# Shaping a nanobody around an aromatic patch on a Lactococcus protein

A phenylalanine sits at the end of a helix in this DUF3850 domain-containing protein from Lactococcus, next to a tyrosine. Our binder, a nanobody, starts with its CDR loops gathered around that pair.

Target: MKTHELKLDTKYFDDVKSGKKDFEIRKNDRDFEVGDILELKKYKSYKNGKKPHYVMTDSDSVLKTYNSDRADTIKVKVKSIIKAESWNMDKNFTDPLIFEGKMIFKYGISGVSKVLKDYFGSEYVPDGYVVMKIEVVPVEGNE

Starting nanobody: QVQLQESGGGLVQPGGSLRLSCAASGTTFSKHLVGWYRQAPGKERELVASIMVIGMTDYAESVEGRFTISRDNVKNTLYLQMNSLKPEDTAMYYCRDLTTGSWGQGTQVTVSS

Predicted structure:
Amino acid sequence: MKTHELKLDTKYFDDVKSGKKDFEIRKNDRDFEVGDILELKKYKSYKNGKKPHYVMTDSDSVLKTYNSDRADTIKVKVKSIIKAESWNMDKNFTDPLIFEGKMIFKYGISGVSKVLKDYFGSEYVPDGYVVMKIEVVPVEGNE
Amino acid sequence: QVQLQESGGGLVQPGGSLRLSCAASGTTFSKHLVGWYRQAPGKERELVASIMVIGMTDYAESVEGRFTISRDNVKNTLYLQMNSLKPEDTAMYYCRDLTTGSWGQGTQVTVSS
Repeated sequence: MKTHELKLDTKYFDDVKSGKKDFEIRKNDRDFEVGDILELKKYKSYKNGKKPHYVMTDSDSVLKTYNSDRADTIKVKVKSIIKAESWNMDKNFTDPLIFEGKMIFKYGISGVSKVLKDYFGSEYVPDGYVVMKIEVVPVEGNE
Repeated sequence: QVQLQESGGGLVQPGGSLRLSCAASGTTFSKHLVGWYRQAPGKERELVASIMVIGMTDYAESVEGRFTISRDNVKNTLYLQMNSLKPEDTAMYYCRDLTTGSWGQGTQVTVSS
């Protein structure tokens, strides 16, 4: 069981933290496996070429940092993995099994499509990428 | 019809720099996932760097800190700035529009004394 440090854009950070965005889409250059932990670091990137940076919260302030260890972080567990070719098999969403699989994400089909367009400019997942179902790891403590 | 034309390759000494360019027609780089691959003799083609629509970049571990991907949306051109070049960076470098799957023809980079 492995732990992976990954960047998570500020646009999606709060939705992942609350559990509303329950998937991640990544190049599978890390050999992701079910049960792996993702450490998602809050990160801001810019279309206009402005230098990207991590984001941290310090008491009352939201600050930038270039140190990933200081970034606001969410830990999530990988629950399932869908390869690009399986995701792309029903491009018109006509196969009920593939369609229902895509619907298990709280964002729904349109929400996942918007994330795909933000990353790839397409509703198709590029070769070598995976779609992962994720679940936030609860902080251990008293209720 | 998508056409990708790389340029800027050549022979350079270790520690040197090169800037690769990829001019595109028939596609709009600012709306796609685009990147650079390389293939050394006897090895498989590997992704070196990519840039997403939202501007987020990704690099192979072997080049992080030394290579910088960027794009010029007005010129519809993708760049790879390669600094601190090493002999192991010697390869044919390919531009790719990963959203459409289109490849360029390649430009040779050779790093040797």

Numbering is sequential along each chain, not an antibody scheme. Every structure and outcome here is computed, and none has been tested in the lab. Each step makes swaps in the incumbent, the best nanobody so far, and is judged against it.

## The loops around the aromatic pair

What does M56Y do in CDR2?

Prediction: binding is much weaker. M56 lies against the target's K7 and S45, but with tyrosine no reliable bound arrangement emerges. A rigid ring may not fit where a flexible chain does.

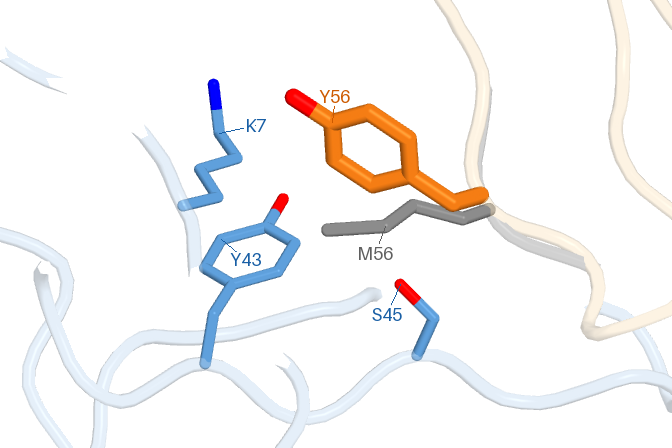
M56Y beside the target's K7, Y43 and S45, with the old side chain gray, the new one orange and target residues blue. Throughout, dashed lines are the polar contacts of just the one model drawn; the text follows the consensus of the predictions, so the two can differ.

How does T99S fare in CDR3?

Prediction: the swap is very harmful. T99 hydrogen-bonds to the backbone of the target's F120. Serine keeps a hydroxyl, yet the complex becomes uncertain, so threonine's methyl may help orient that bond.

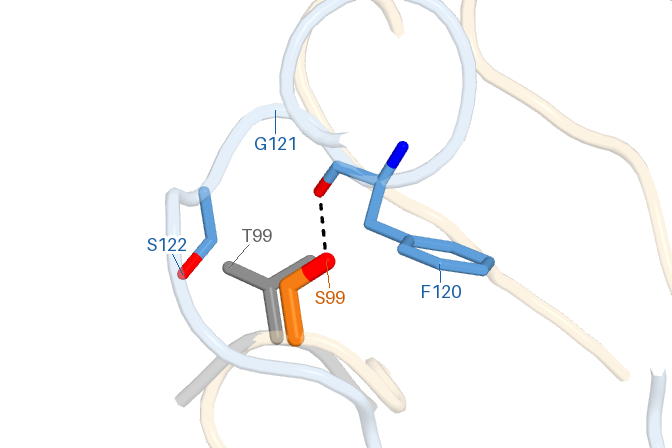
T99S near the target's F120, G121 and S122.

What about L33F in CDR1?

Prediction: binding is much stronger, and this becomes the incumbent. Leucine touches the target's F120, P126 and Y129, with a backbone hydrogen bond to F120. Phenylalanine keeps the packing against F120 and P126, while the binder's M52 gains F120 and its T99 gains G121. A flat ring probably suits these ring-shaped neighbors better.

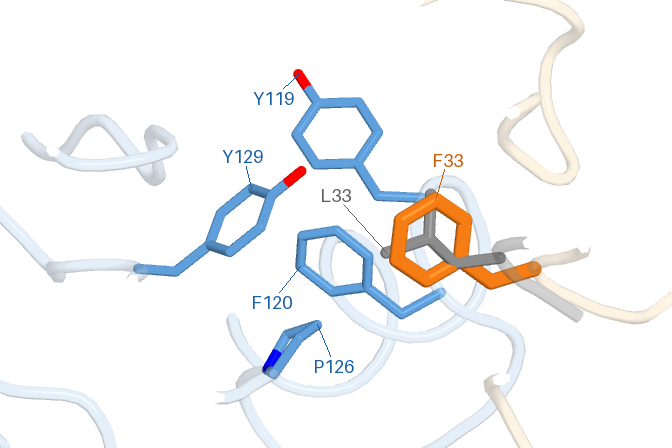
L33F with the target's Y119, F120, P126 and Y129.

What happens with M52A in CDR2 and L98I in CDR3 together?

Prediction: the pair is helpful and carries forward. Alanine retains methionine's contact with the target's Y119 but gives up F120, which the binder's V53 picks up. I98 only grazes the target's P126, where leucine had no steady partner. Trimming position 52 may let the loop settle, though neither swap can be credited alone.

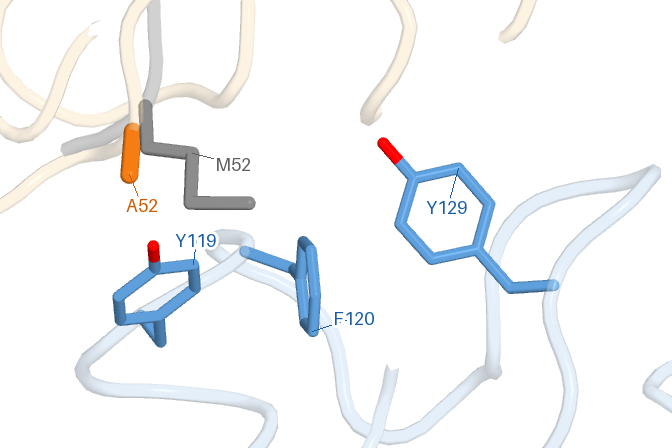
M52A with the target's Y119, F120 and Y129.

What comes of combining F33L with D58E in CDR2?

Prediction: binding is far weaker. Leucine loses the ring's contact with the target's P126. D58 only brushed the target's K27, whereas E58 forms a salt bridge with R26. The earlier gain from phenylalanine makes its removal the likely cause, but D58E may contribute.

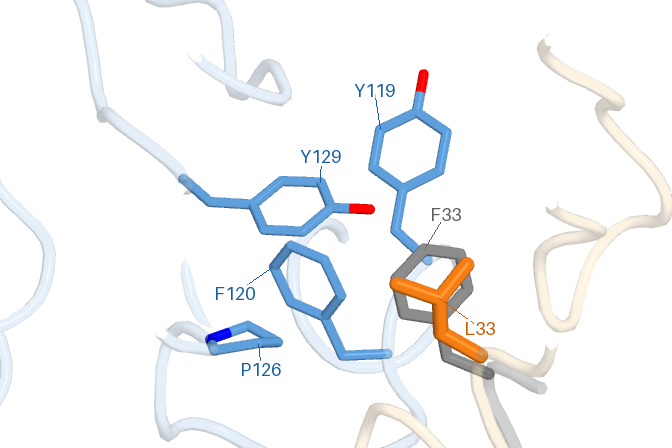
F33L with the target's Y119, F120, P126 and Y129.

Where does R96Y, at the base of CDR3, lead?

Prediction: it is very harmful. R96 forms a salt bridge with the target's D127, while tyrosine finds no lasting partner. Losing the positive charge plausibly explains the drop.

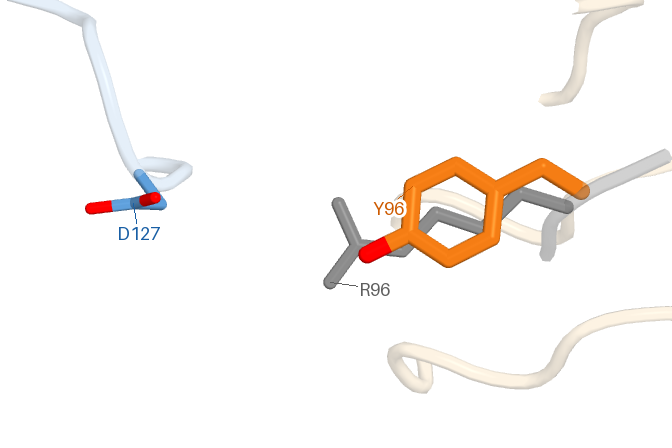
R96Y beside the target's D127.

And F33D together with T99Y?

Prediction: binding is much weaker. F33 rests on the target's F120, P126 and Y129, and T99 holds F120 and G121, but the variant has no dependable placement. A charge on a greasy patch or a bulky ring at 99 could each be responsible.

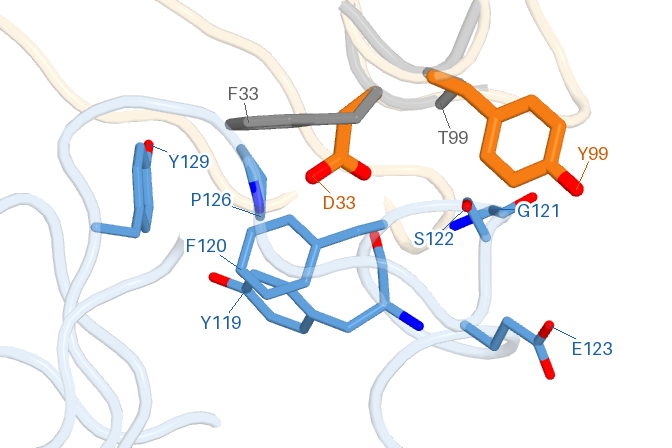
F33D and T99Y, laid onto the earlier design's pose, with the target's Y119, F120, G121, P126 and Y129.

## CDR2 and the target loop from S45 to P52

What does T57P bring?

Prediction: the swap is helpful, giving a new incumbent. Threonine has no steady contact, whereas proline nestles against the target's P52. The binder's framework residue N73 also gains a hydrogen bond to the backbone of the target's K47. Proline may both add nonpolar contact and stiffen CDR2.

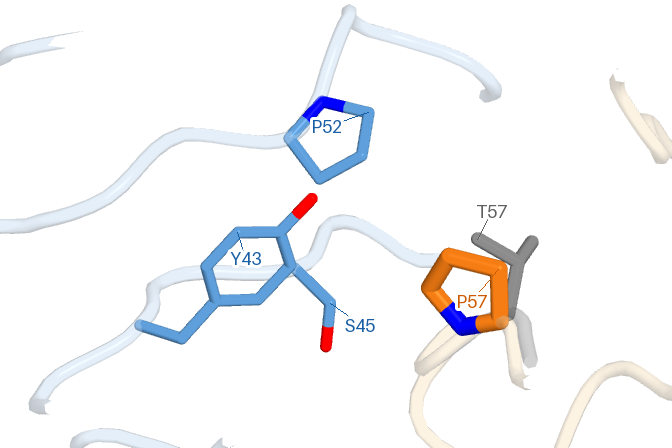
T57P with the target's Y43, S45 and P52.

How do I54N and T99A do as a pair?

Prediction: binding is weaker. I54 packs against the target's D9 and Y119. Asparagine keeps Y119 and hydrogen-bonds to D9 and, through its backbone, to S45. Alanine, however, cannot make T99's bond to the target's F120. Either swap could account for the loss.

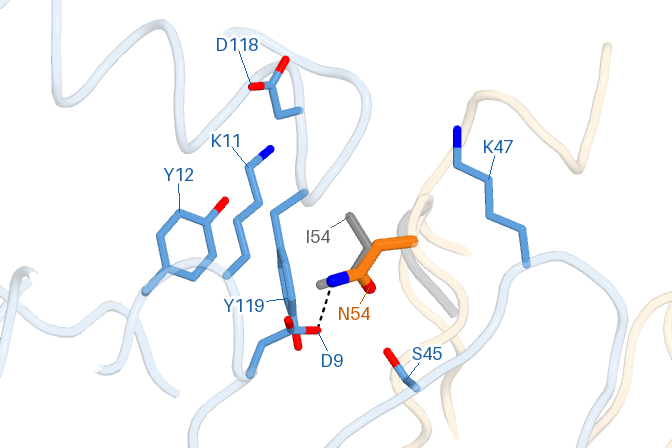
I54N with the target's D9, S45, D118 and Y119.

What follows from G55T?

Prediction: it is strongly harmful. Glycine only skims the target's S45 and Y46. Threonine hydrogen-bonds to both and presses on Y46 and K47, but the binder loses contacts from V53 to F120, M56 to S45 and N73 to K47. The new side chain seems to displace its neighbors.

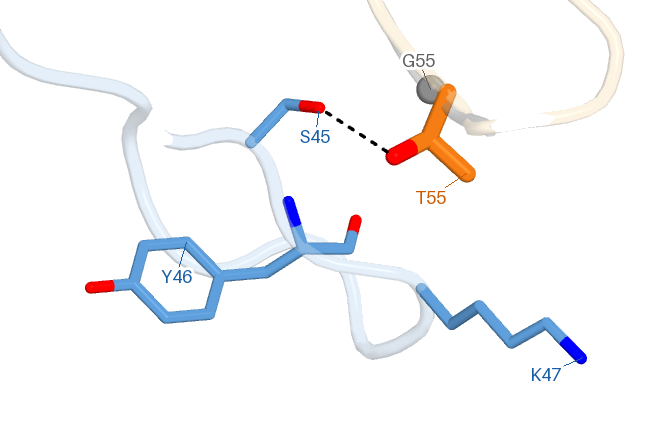
G55T beside the target's S45, Y46 and K47.

And G55L at the same spot?

Prediction: binding is again far weaker. Leucine reaches the target's K47 and makes a backbone hydrogen bond to S45, yet the same neighboring contacts disappear. Since polar and nonpolar replacements both suffer, the loop probably needs glycine's small size or backbone freedom.

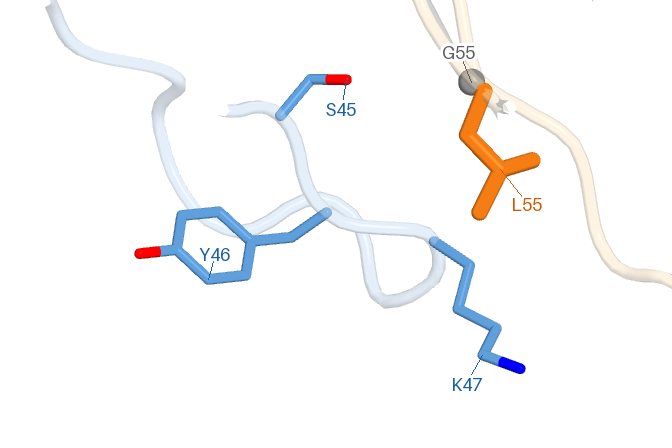
G55L beside the target's S45, Y46 and K47.

What is the effect of I54S?

Prediction: the swap is very harmful. Where isoleucine fits against the target's D9 and Y119, serine makes only glancing contacts, and the binder's M56 loses the target's K7. Serine is probably too small for this space.

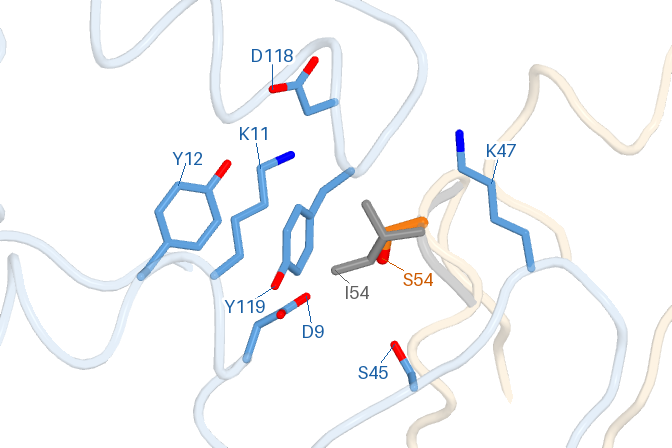
I54S with the target's D9, S45, D118 and Y119.

How does P57I compare?

Prediction: binding is much weaker. Isoleucine loses the target's P52 and hardly reaches S45, and the binder's N73 lets go of K47. The binder's R96 gains a salt bridge to D127 without rescuing the design. Proline's shape evidently matters more than greasiness alone.

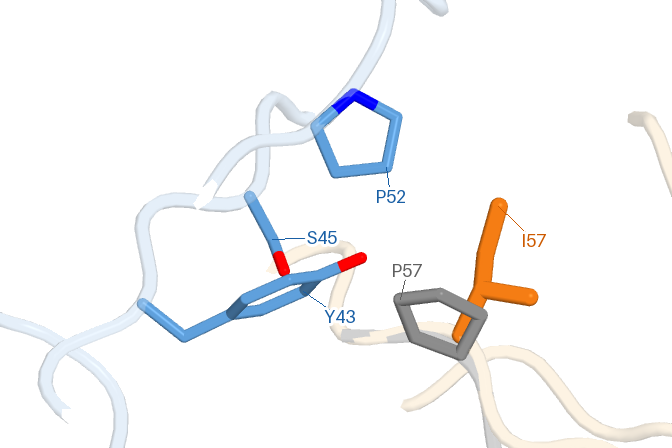
P57I with the target's Y43, S45 and P52.

## Along the helix from D118 to F120

What does I54L change?

Prediction: it is harmful. Leucine keeps the target's D9 and Y119 and adds packing and a backbone hydrogen bond with D118, but the binder's V53 loses F120. The two side chains are the same size, so the position of the branch may set how the loop sits.

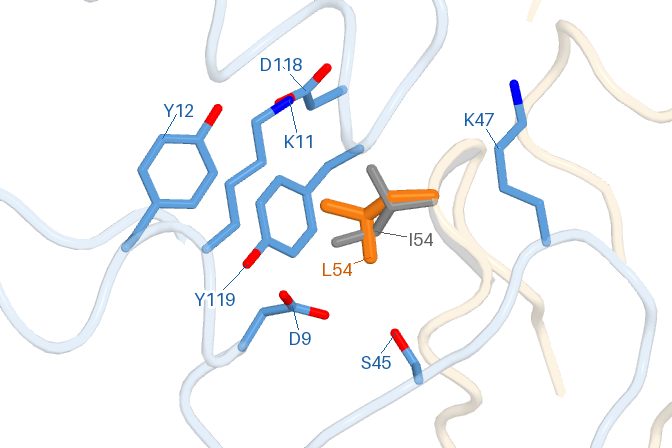
I54L with the target's D9, S45, D118 and Y119.

What about K31Q in CDR1 with V53L in CDR2?

Prediction: binding is far weaker. Q31 loses lysine's faint touch on the target's G121. L53 keeps the backbone bond to Y119 and contact with F120, but trades packing on D118 and Y119 for G121, which the binder's T99 loses. Leucine may crowd the site, though the swaps are not tested separately.

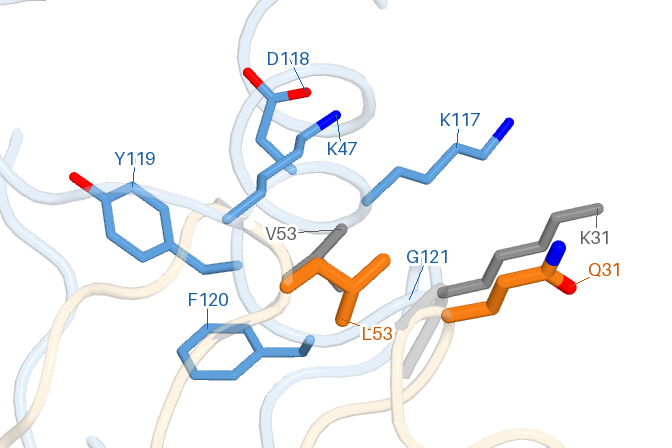
V53L and K31Q near the target's D118, Y119, F120 and G121.

How does F33W fare alongside P57K?

Prediction: the combination is very harmful. Tryptophan meets the same target residues as phenylalanine, F120, P126 and Y129, but lysine abandons P52. The binder's V53 also stops packing against Y119 and F120. Removing proline is costly in P57I too, so tryptophan's own effect stays unclear.

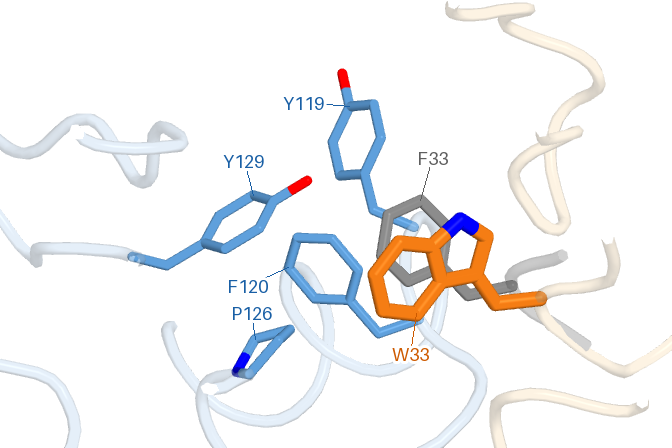
F33W with the target's Y119, F120, P126 and Y129.

## The whole interface

The best design overall is the incumbent formed by T57P, which also carries L33F, M52A and L98I. Its interface is modelled with confidence, and its predicted binding is much stronger than the starting nanobody's.

Final nanobody: QVQLQESGGGLVQPGGSLRLSCAASGTTFSKHFVGWYRQAPGKERELVASIAVIGMPDYAESVEGRFTISRDNVKNTLYLQMNSLKPEDTAMYYCRDITTGSWGQGTQVTVSS

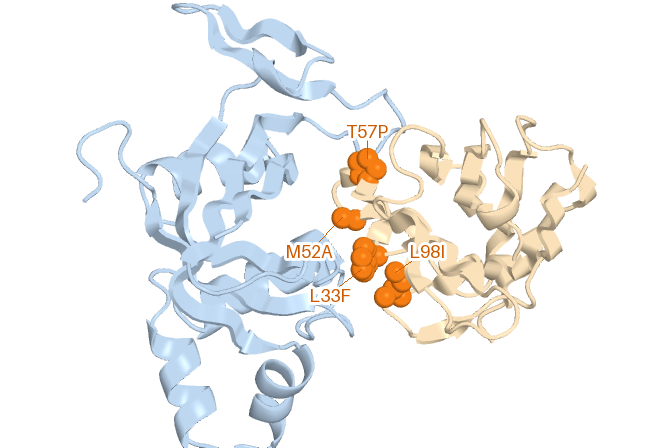
The final complex, with the target pale blue, the binder pale orange and side chains that differ from the start as orange spheres.

What does this target want? The predictions favor close nonpolar packing around its Y119, F120 and P126. On the binder, that means phenylalanine at 33, isoleucine at 54 and threonine at 99, whose hydroxyl meets the F120 backbone. Valine at 53 and the pairing of A52 with I98 belong to the favored design, though their individual contributions are unresolved.

Further along CDR2, the predictions favor glycine at 55, flexible methionine at 56 and proline at 57 against the target's P52. They also favor keeping the binder's R96 within reach of the target's D127.

They disfavor side chains at 55, a tyrosine at 56 or 96, and serine at 54 or 99. Extra hydrogen bonds are no guarantee either: backbone bonds to the target's D118 repeatedly appear in designs with weaker predicted binding, often as the binder's V53 slips off F120.